A binder at this site has to cover a patch of aliphatic and aromatic side chains while accommodating the charged groups around it. The target is an outer membrane protein beta-barrel domain-containing protein from Gammaproteobacteria, and the binder is a helical miniprotein of 69 residues. All structures and binding effects here come from computation, with nothing measured.

Target sequence: MHKILIPLLMLSTSFSSAANSYTADTYYVGVDYMLTDIDISGENAKPGMTGIRFGASNNNIAFEAQYLISNKTDNIYRMEFDLENSKALYLVMQSDTMQGFHFDVALGYAENELAVTGPEFTYNGTEKYSGFSWNISIQQEIPFIPNTQVRLAYQSLFKNDDFDISGIALGLTYQF

Starting binder: GPKHLRIVFSLIAMMYLYKPLLLKEKDEDEKEKIREIIKEEVKKKFGDVLSDEQIDLFLKYVEEEVKKQ

Predicted structure:
Amino acid sequence: MHKILIPLLMLSTSFSSAANSYTADTYYVGVDYMLTDIDISGENAKPGMTGIRFGASNNNIAFEAQYLISNKTDNIYRMEFDLENSKALYLVMQSDTMQGFHFDVALGYAENELAVTGPEFTYNGTEKYSGFSWNISIQQEIPFIPNTQVRLAYQSLFKNDDFDISGIALGLTYQF
Amino acid sequence: GPKHLRIVFSLIAMMYLYKPLLLKEKDEDEKEKIREIIKEEVKKKFGDVLSDEQIDLFLKYVEEEVKKQ
Repeated sequence: MHKILIPLLMLSTSFSSAANSYTADTYYVGVDYMLTDIDISGENAKPGMTGIRFGASNNNIAFEAQYLISNKTDNIYRMEFDLENSKALYLVMQSDTMQGFHFDVALGYAENELAVTGPEFTYNGTEKYSGFSWNISIQQEIPFIPNTQVRLAYQSLFKNDDFDISGIALGLTYQF
Repeated sequence: GPKHLRIVFSLIAMMYLYKPLLLKEKDEDEKEKIREIIKEEVKKKFGDVLSDEQIDLFLKYVEEEVKKQ
């Protein structure tokens, strides 16, 4: 038997078992600001995004939705790059909390709407780019403010052969 | 259309390759030779979709970014 087959079977069994018994213990909402980097072959546009998150968590596993909207655009060679919105769904694996601190790994799928406008050499257009998305984050409870955490995250919203979209998000999470 | 953003990405990728040549050269006569070479390469690749005037405008803005160095 191959070393790869047994781990794959174990992952499949674990995932199926978790899905069958999932009942949320905690719901949460969050707000974030993302310092975004659109990297096109080494040239960078740094738009800004504001967003919200909604999640349901049980036993350190959460399902999370993220919705980011454009807050600021940026230019490369006078071509204006506007990441109009990003919509994502994640499976979030959460660490145990130690002294109010925990970290998360999120894997999922995002749909991103990118608009480019500019001078007459720019064929203005809007296109959707969808695919695998992930983030890692750390969260710390705020002293004297119950059920509220500060979040710092690195997020990958999209990547292909032509460009990628990533960045750092800072925000708040409220559990209920 | 969907092809337009590929043109934008390709145009940016092309300038990433050529921009260091403009930054490296300080002699204005040699810079002009480099500009002409870049313009001909852009015309070869995008001449079907960009006019000479559009290419000139784009290269003007690339050079403005170079001069901000």

In the starting model, binder helix 1 lays Leu5, Val8, Phe9 and Ile12 across the target's strands, and its Lys19 pairs with target Glu43. Helix 3 meets the target loops carrying Tyr77, Arg78 and Phe121. Each candidate is built on the template, meaning the best design so far, and compared with it.

L5W reduces predicted binding. Binder Leu5 rests on target Val116, Gly125, Glu127 and Tyr129. Tryptophan keeps Val116 and Glu127 but trades the others for Phe81, Leu114 and Ala115, while binder Val8 loses target Val116. The rigid indole may be too bulky to settle here without disturbing its neighbor, and the template stays as it is.

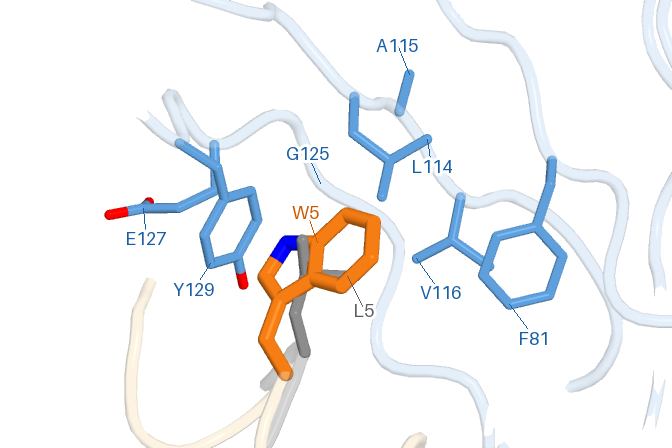
Close-up of L5W near target Phe81, Leu114, Val116, Glu127 and Tyr129, with the old side chain gray, the new one orange and target residues blue. Here and below, any dashes link polar atoms that lie close in one sampled model; the text counts only contacts that most of the models share.

L5M+Y16R+K68A improves predicted binding and becomes the template. Binder Met5 retains target Val116, Glu127 and Tyr129, gives up Gly125, and adds Leu114, Ala115 and Thr126, plausibly because a flexible chain can follow the strand surface. Binder Arg16 stays against target Gly42 and Glu43, as tyrosine did, and loses Ser41, but now forms a salt bridge with Glu43. Position 68 makes no lasting contact in either form. Packing and charge pairing could both contribute, and their shares cannot be separated.

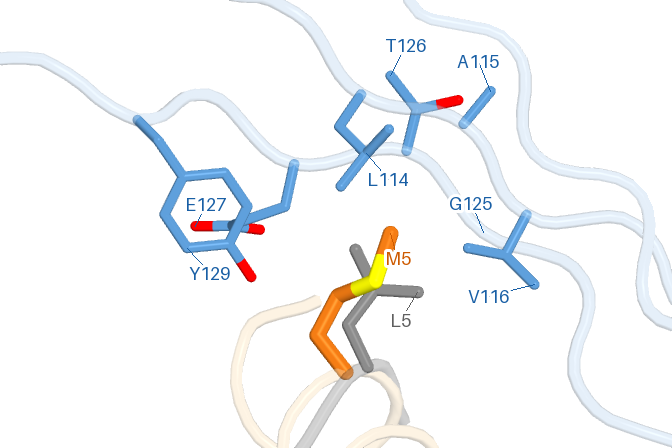
Close-up of L5M with target Leu114, Ala115, Val116, Thr126, Glu127 and Tyr129.

Predicted affinity decreases with P2A+L50Y+Y61M, which is set aside. Binder Ala2 replaces proline's packing on target Glu127 with a backbone hydrogen bond. Binder Tyr50 lies against target Tyr123, which leucine only grazed, and Met61 keeps tyrosine's partners, target Arg78 and Pro119. These changes look harmless, but binder Met5 loses target Leu114, Ala115 and Glu127. That loosening may explain the drop, though it cannot be traced to one substitution.

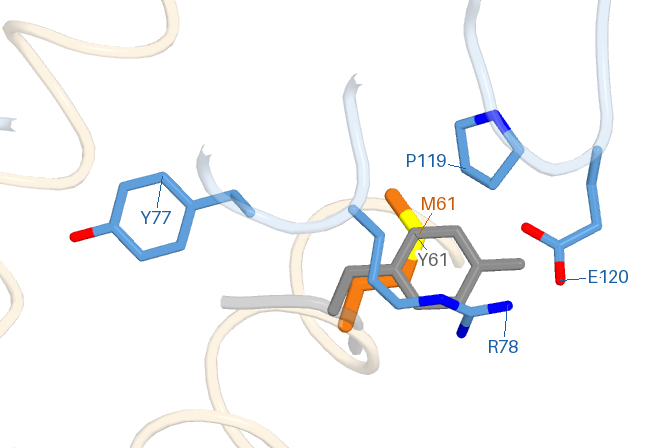
Close-up of Y61M with target Tyr77, Arg78, Pro119 and Glu120.

K3M leaves predicted binding essentially unchanged. Neither lysine nor methionine at binder position 3 holds a steady contact with the target, so exchanging a charge for a hydrophobic chain seems to have little to act on. The template keeps Lys3.

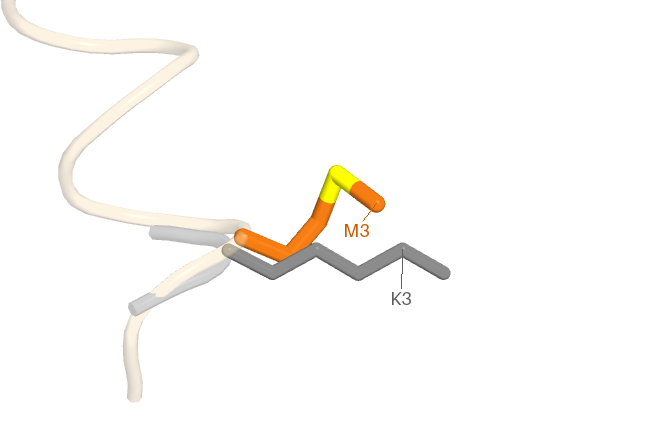
Close-up of K3M, with no target residue near enough to be drawn.

M5A scores far below the template. Binder Met5 spans target Leu114, Ala115, Val116, Thr126, Glu127 and Tyr129, whereas alanine reaches only Glu127. Binder Phe9 also loses target Asp162. A methyl group probably leaves this hydrophobic surface uncovered. Taken with the tryptophan result, this suggests that position 5 needs reach without a large ring, and Met5 stays.

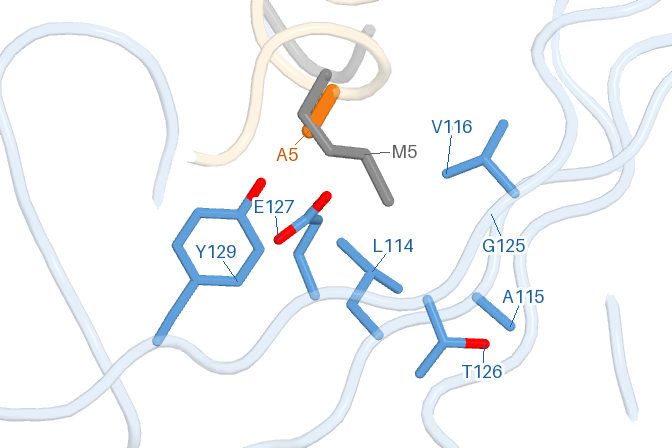
Close-up of M5A with target Leu114, Ala115, Val116, Thr126, Glu127 and Tyr129.

With H4Y, predicted affinity holds about level. Binder His4 lies against target Tyr123 and Gly125. Tyrosine contacts Tyr123 and Asn124 and adds a hydrogen bond to the Tyr123 backbone. A bond at the edge of the site may do little more than replace one to water, and the substitution is not kept.

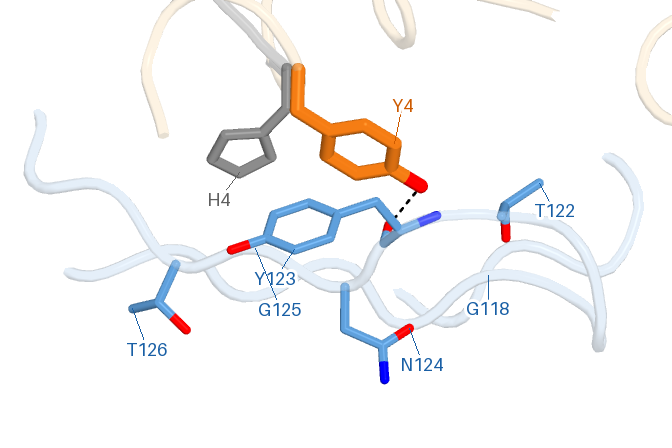
Close-up of H4Y with target Thr122, Tyr123, Asn124 and Gly125.

E65D is expected to help, and it enters the template. Binder Glu65 packs against target Tyr77 and hydrogen-bonds to its backbone. Aspartate, with the same charge on a shorter chain, keeps the packing but loses the bond, while binder Tyr61 gains contact with Tyr77. The shorter residue may let helix 3 sit more comfortably against this loop, although the contacts only partly account for the gain.

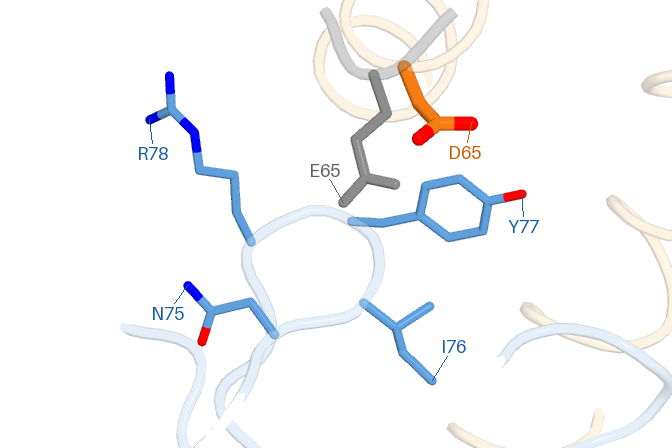
Close-up of E65D with target Asn75, Ile76, Tyr77 and Arg78.

K19N lowers predicted affinity. Binder Lys19 forms a salt bridge with target Glu43, while the shorter, neutral asparagine hydrogen-bonds to target Tyr77 instead. Around Tyr77, binder Ile12 gains packing, Asp65 gains a hydrogen bond to its backbone and Tyr61 loses contact. The new bonds apparently do not repay the lost charge pair, so Lys19 remains.

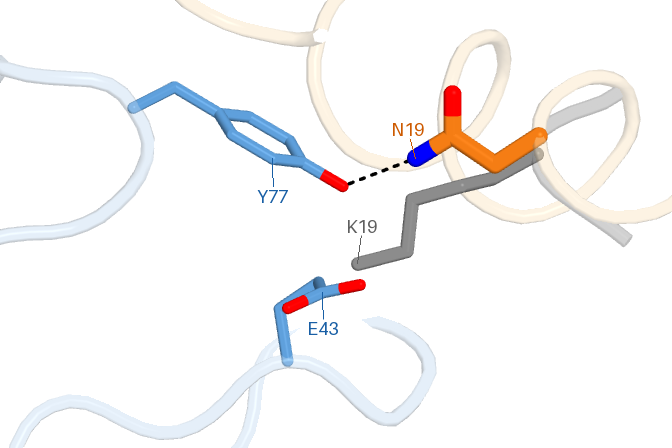
Close-up of K19N with target Glu43 and Tyr77.

H4N makes no appreciable difference to predicted binding and is not carried forward. Asparagine at binder position 4 leans on target Tyr123 just as histidine does, and binder Met5 lets go of target Thr126 at no evident cost. An aromatic ring seems unnecessary at position 4.

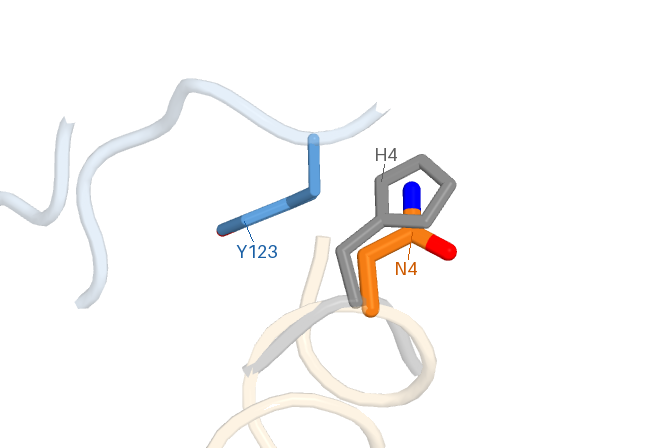
Close-up of H4N with target Tyr123.

I12W sharply reduces predicted binding. Binder Ile12 nests among target Ile40, Glu43, Ile76, Met79 and Phe81, in the middle of the hydrophobic patch. The tryptophan candidate yields no reliable bound structure, so its contacts cannot be read. A likely explanation is that a space suited to a compact, branched side chain cannot take an indole. The template keeps Ile12.

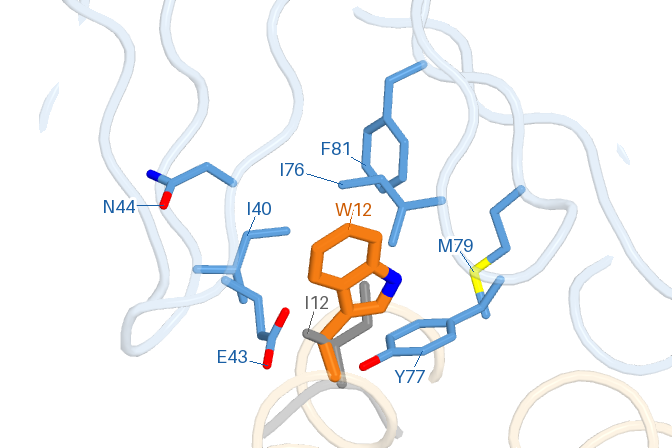
Close-up of I12W with target Ile40, Glu43, Ile76, Met79 and Phe81.

P20M scores above the template and replaces it. Binder position 20 has no steady target contact as either proline or methionine, so the effect is presumably indirect. Elsewhere, binder Arg16 gains a hydrogen bond to the backbone of target Gly42, and binder Phe58 reaches target Met79. Binder Val8 moves from target Met79 and Val116 to Phe121, and binder Met5 comes off target Thr126. Proline lacks the amide hydrogen that a helix uses for bonding, so replacing it may relax the end of helix 1 and adjust the fit.

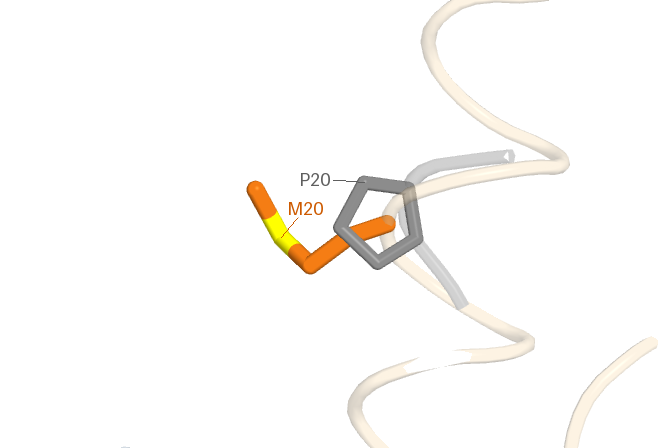
Close-up of P20M, with no target residue within drawing range.

F9E+Q54S+V62T is expected to hurt and is dropped. Binder Phe9 covers target Ile40, Tyr129, Asp162 and Phe163. Glutamate hydrogen-bonds to target Ser41, but abandons the aromatic partners and puts a negative charge beside Asp162. Binder Ser54 bonds to the backbone of target Pro119, where glutamine used Glu120, and Thr62 retains valine's contact with target Tyr77. Binder Met5 and Ile12 also lose target Val116 and Met79, respectively. Position 9 is the likeliest source of the penalty, but it is not tested alone.

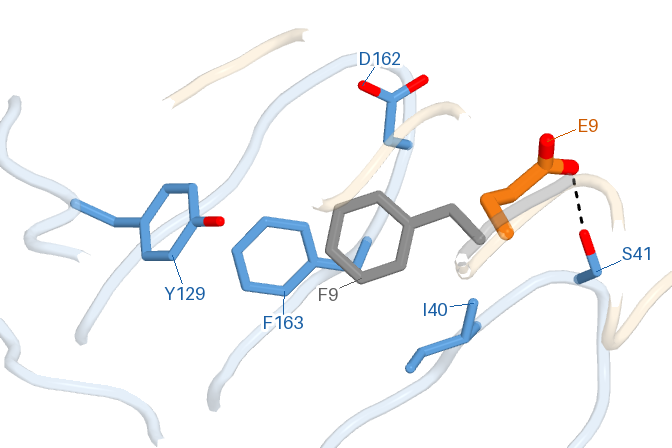
Close-up of F9E with target Ile40, Ser41, Tyr129, Asp162 and Phe163.

H4N, now on the template containing Met20, again leaves predicted binding about where it was. Binder Asn4 preserves histidine's contact with target Tyr123, and this time binder Met5 loses target Leu114. Position 4 appears tolerant in both backgrounds, and His4 is retained.

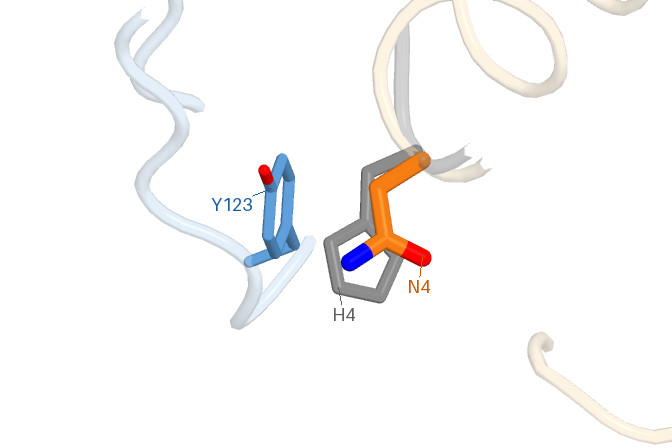
Close-up of H4N beside target Tyr123.

K3M+A13K+E32A scores about even with the template and is not adopted. Binder Met3 now touches target Tyr123, where lysine had no stable partner. Binder Lys13 rests on target Ser41, which alanine hardly reached, and position 32 stays without a steady contact. Meanwhile binder Val8 swaps target Phe121 for Tyr123, Met5 loses target Leu114, and Gln54 loses its bond to the target Glu120 backbone. The gains and losses may simply cancel.

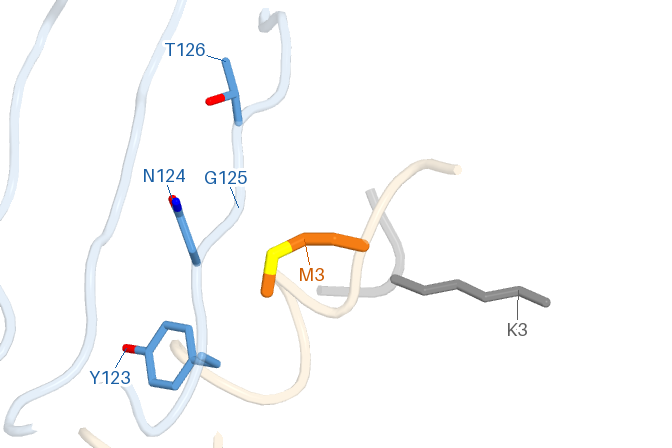
Close-up of K3M with target Tyr123, Asn124, Gly125 and Thr126, the old binder laid onto the new pose.

Predicted affinity falls steeply with G1S+I12E+Y61H, and the template stands. No dependable pose emerges to show what the new residues touch. In the template, binder Gly1 only brushes target Glu127, Tyr61 lies against target Arg78, and Ile12 fills the central hydrophobic space. Glutamate at position 12 would bury a charge among nonpolar groups and next to target Glu43. That makes it the main suspect, although the other substitutions may contribute.

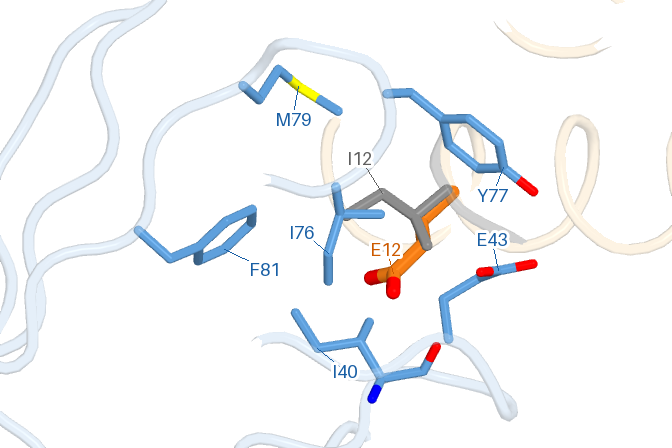
Close-up of I12E with target Ile40, Glu43, Ile76, Met79 and Phe81, the variant laid onto the earlier design's pose.

R16Y+K19M+E64Y greatly reduces predicted binding and is also set aside. Binder Tyr16 still lies on target Gly42 and Glu43, but lacks arginine's salt bridge and its hydrogen bond to the Gly42 backbone. Binder Met19 gives up lysine's bridge to Glu43, and Tyr64 gives up glutamate's bridge to target Arg78, with both left in only marginal contact. The combined loss of charge pairing probably explains the drop, in keeping with K19N, though the cost of each substitution is unresolved.

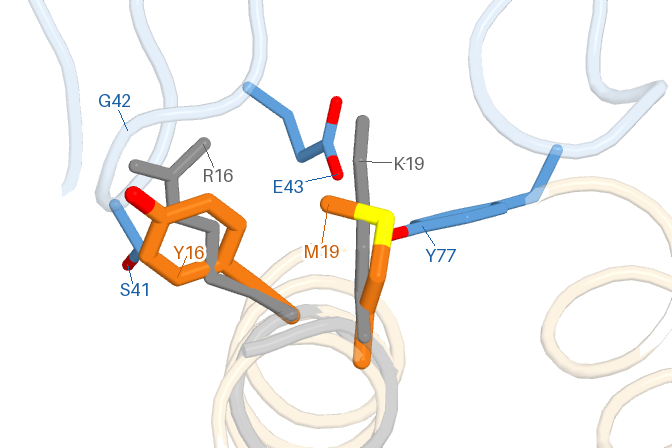
Close-up of R16Y+K19M with target Ser41, Gly42, Glu43 and Tyr77.

The best design overall carries L5M+Y16R+P20M+E65D+K68A. It scores far above the starting binder, and its interface is modelled with confidence.

Final binder: GPKHMRIVFSLIAMMRLYKMLLLKEKDEDEKEKIREIIKEEVKKKFGDVLSDEQIDLFLKYVEEDVKAQ

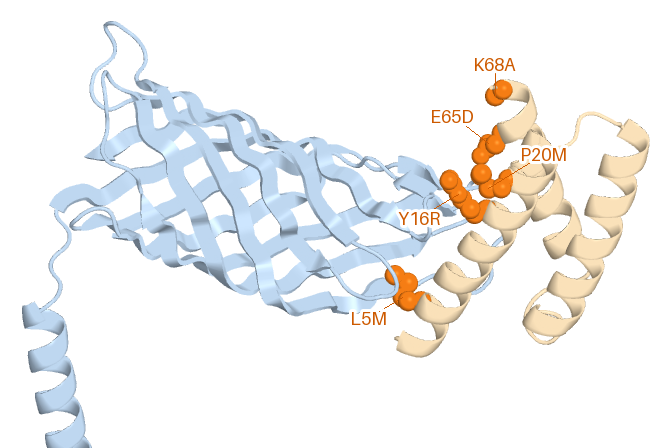
The whole final complex, with the target pale blue, the binder pale orange and side chains that differ from the start shown as orange spheres.

For this target, the predictions favor a closely fitted hydrophobic face on binder helix 1, flanked by complementary charges. Binder position 5 suits a medium-length hydrophobic chain such as methionine over target Leu114 and Val116, with alanine apparently too small and tryptophan too bulky. Position 12 suits a compact one such as isoleucine among target Ile40, Ile76, Met79 and Phe81. Phenylalanine at position 9 covers target Tyr129 and Phe163. Tryptophan at 12 is best avoided, and so are acids at 9 or 12, although that evidence comes from combined substitutions.

Around this core, the models favor binder Lys19 and probably Arg16 facing target Glu43. Binder Glu64 opposite target Arg78 looks worth preserving, though it is never changed alone. Aspartate is preferred to glutamate at binder position 65 beside target Tyr77, and methionine to proline at position 20, away from the contact surface. Binder positions 3 and 4 tolerate the changes tried, but extra contacts there bring no predicted gain, and new peripheral bonds are a poor trade for core packing or salt bridges.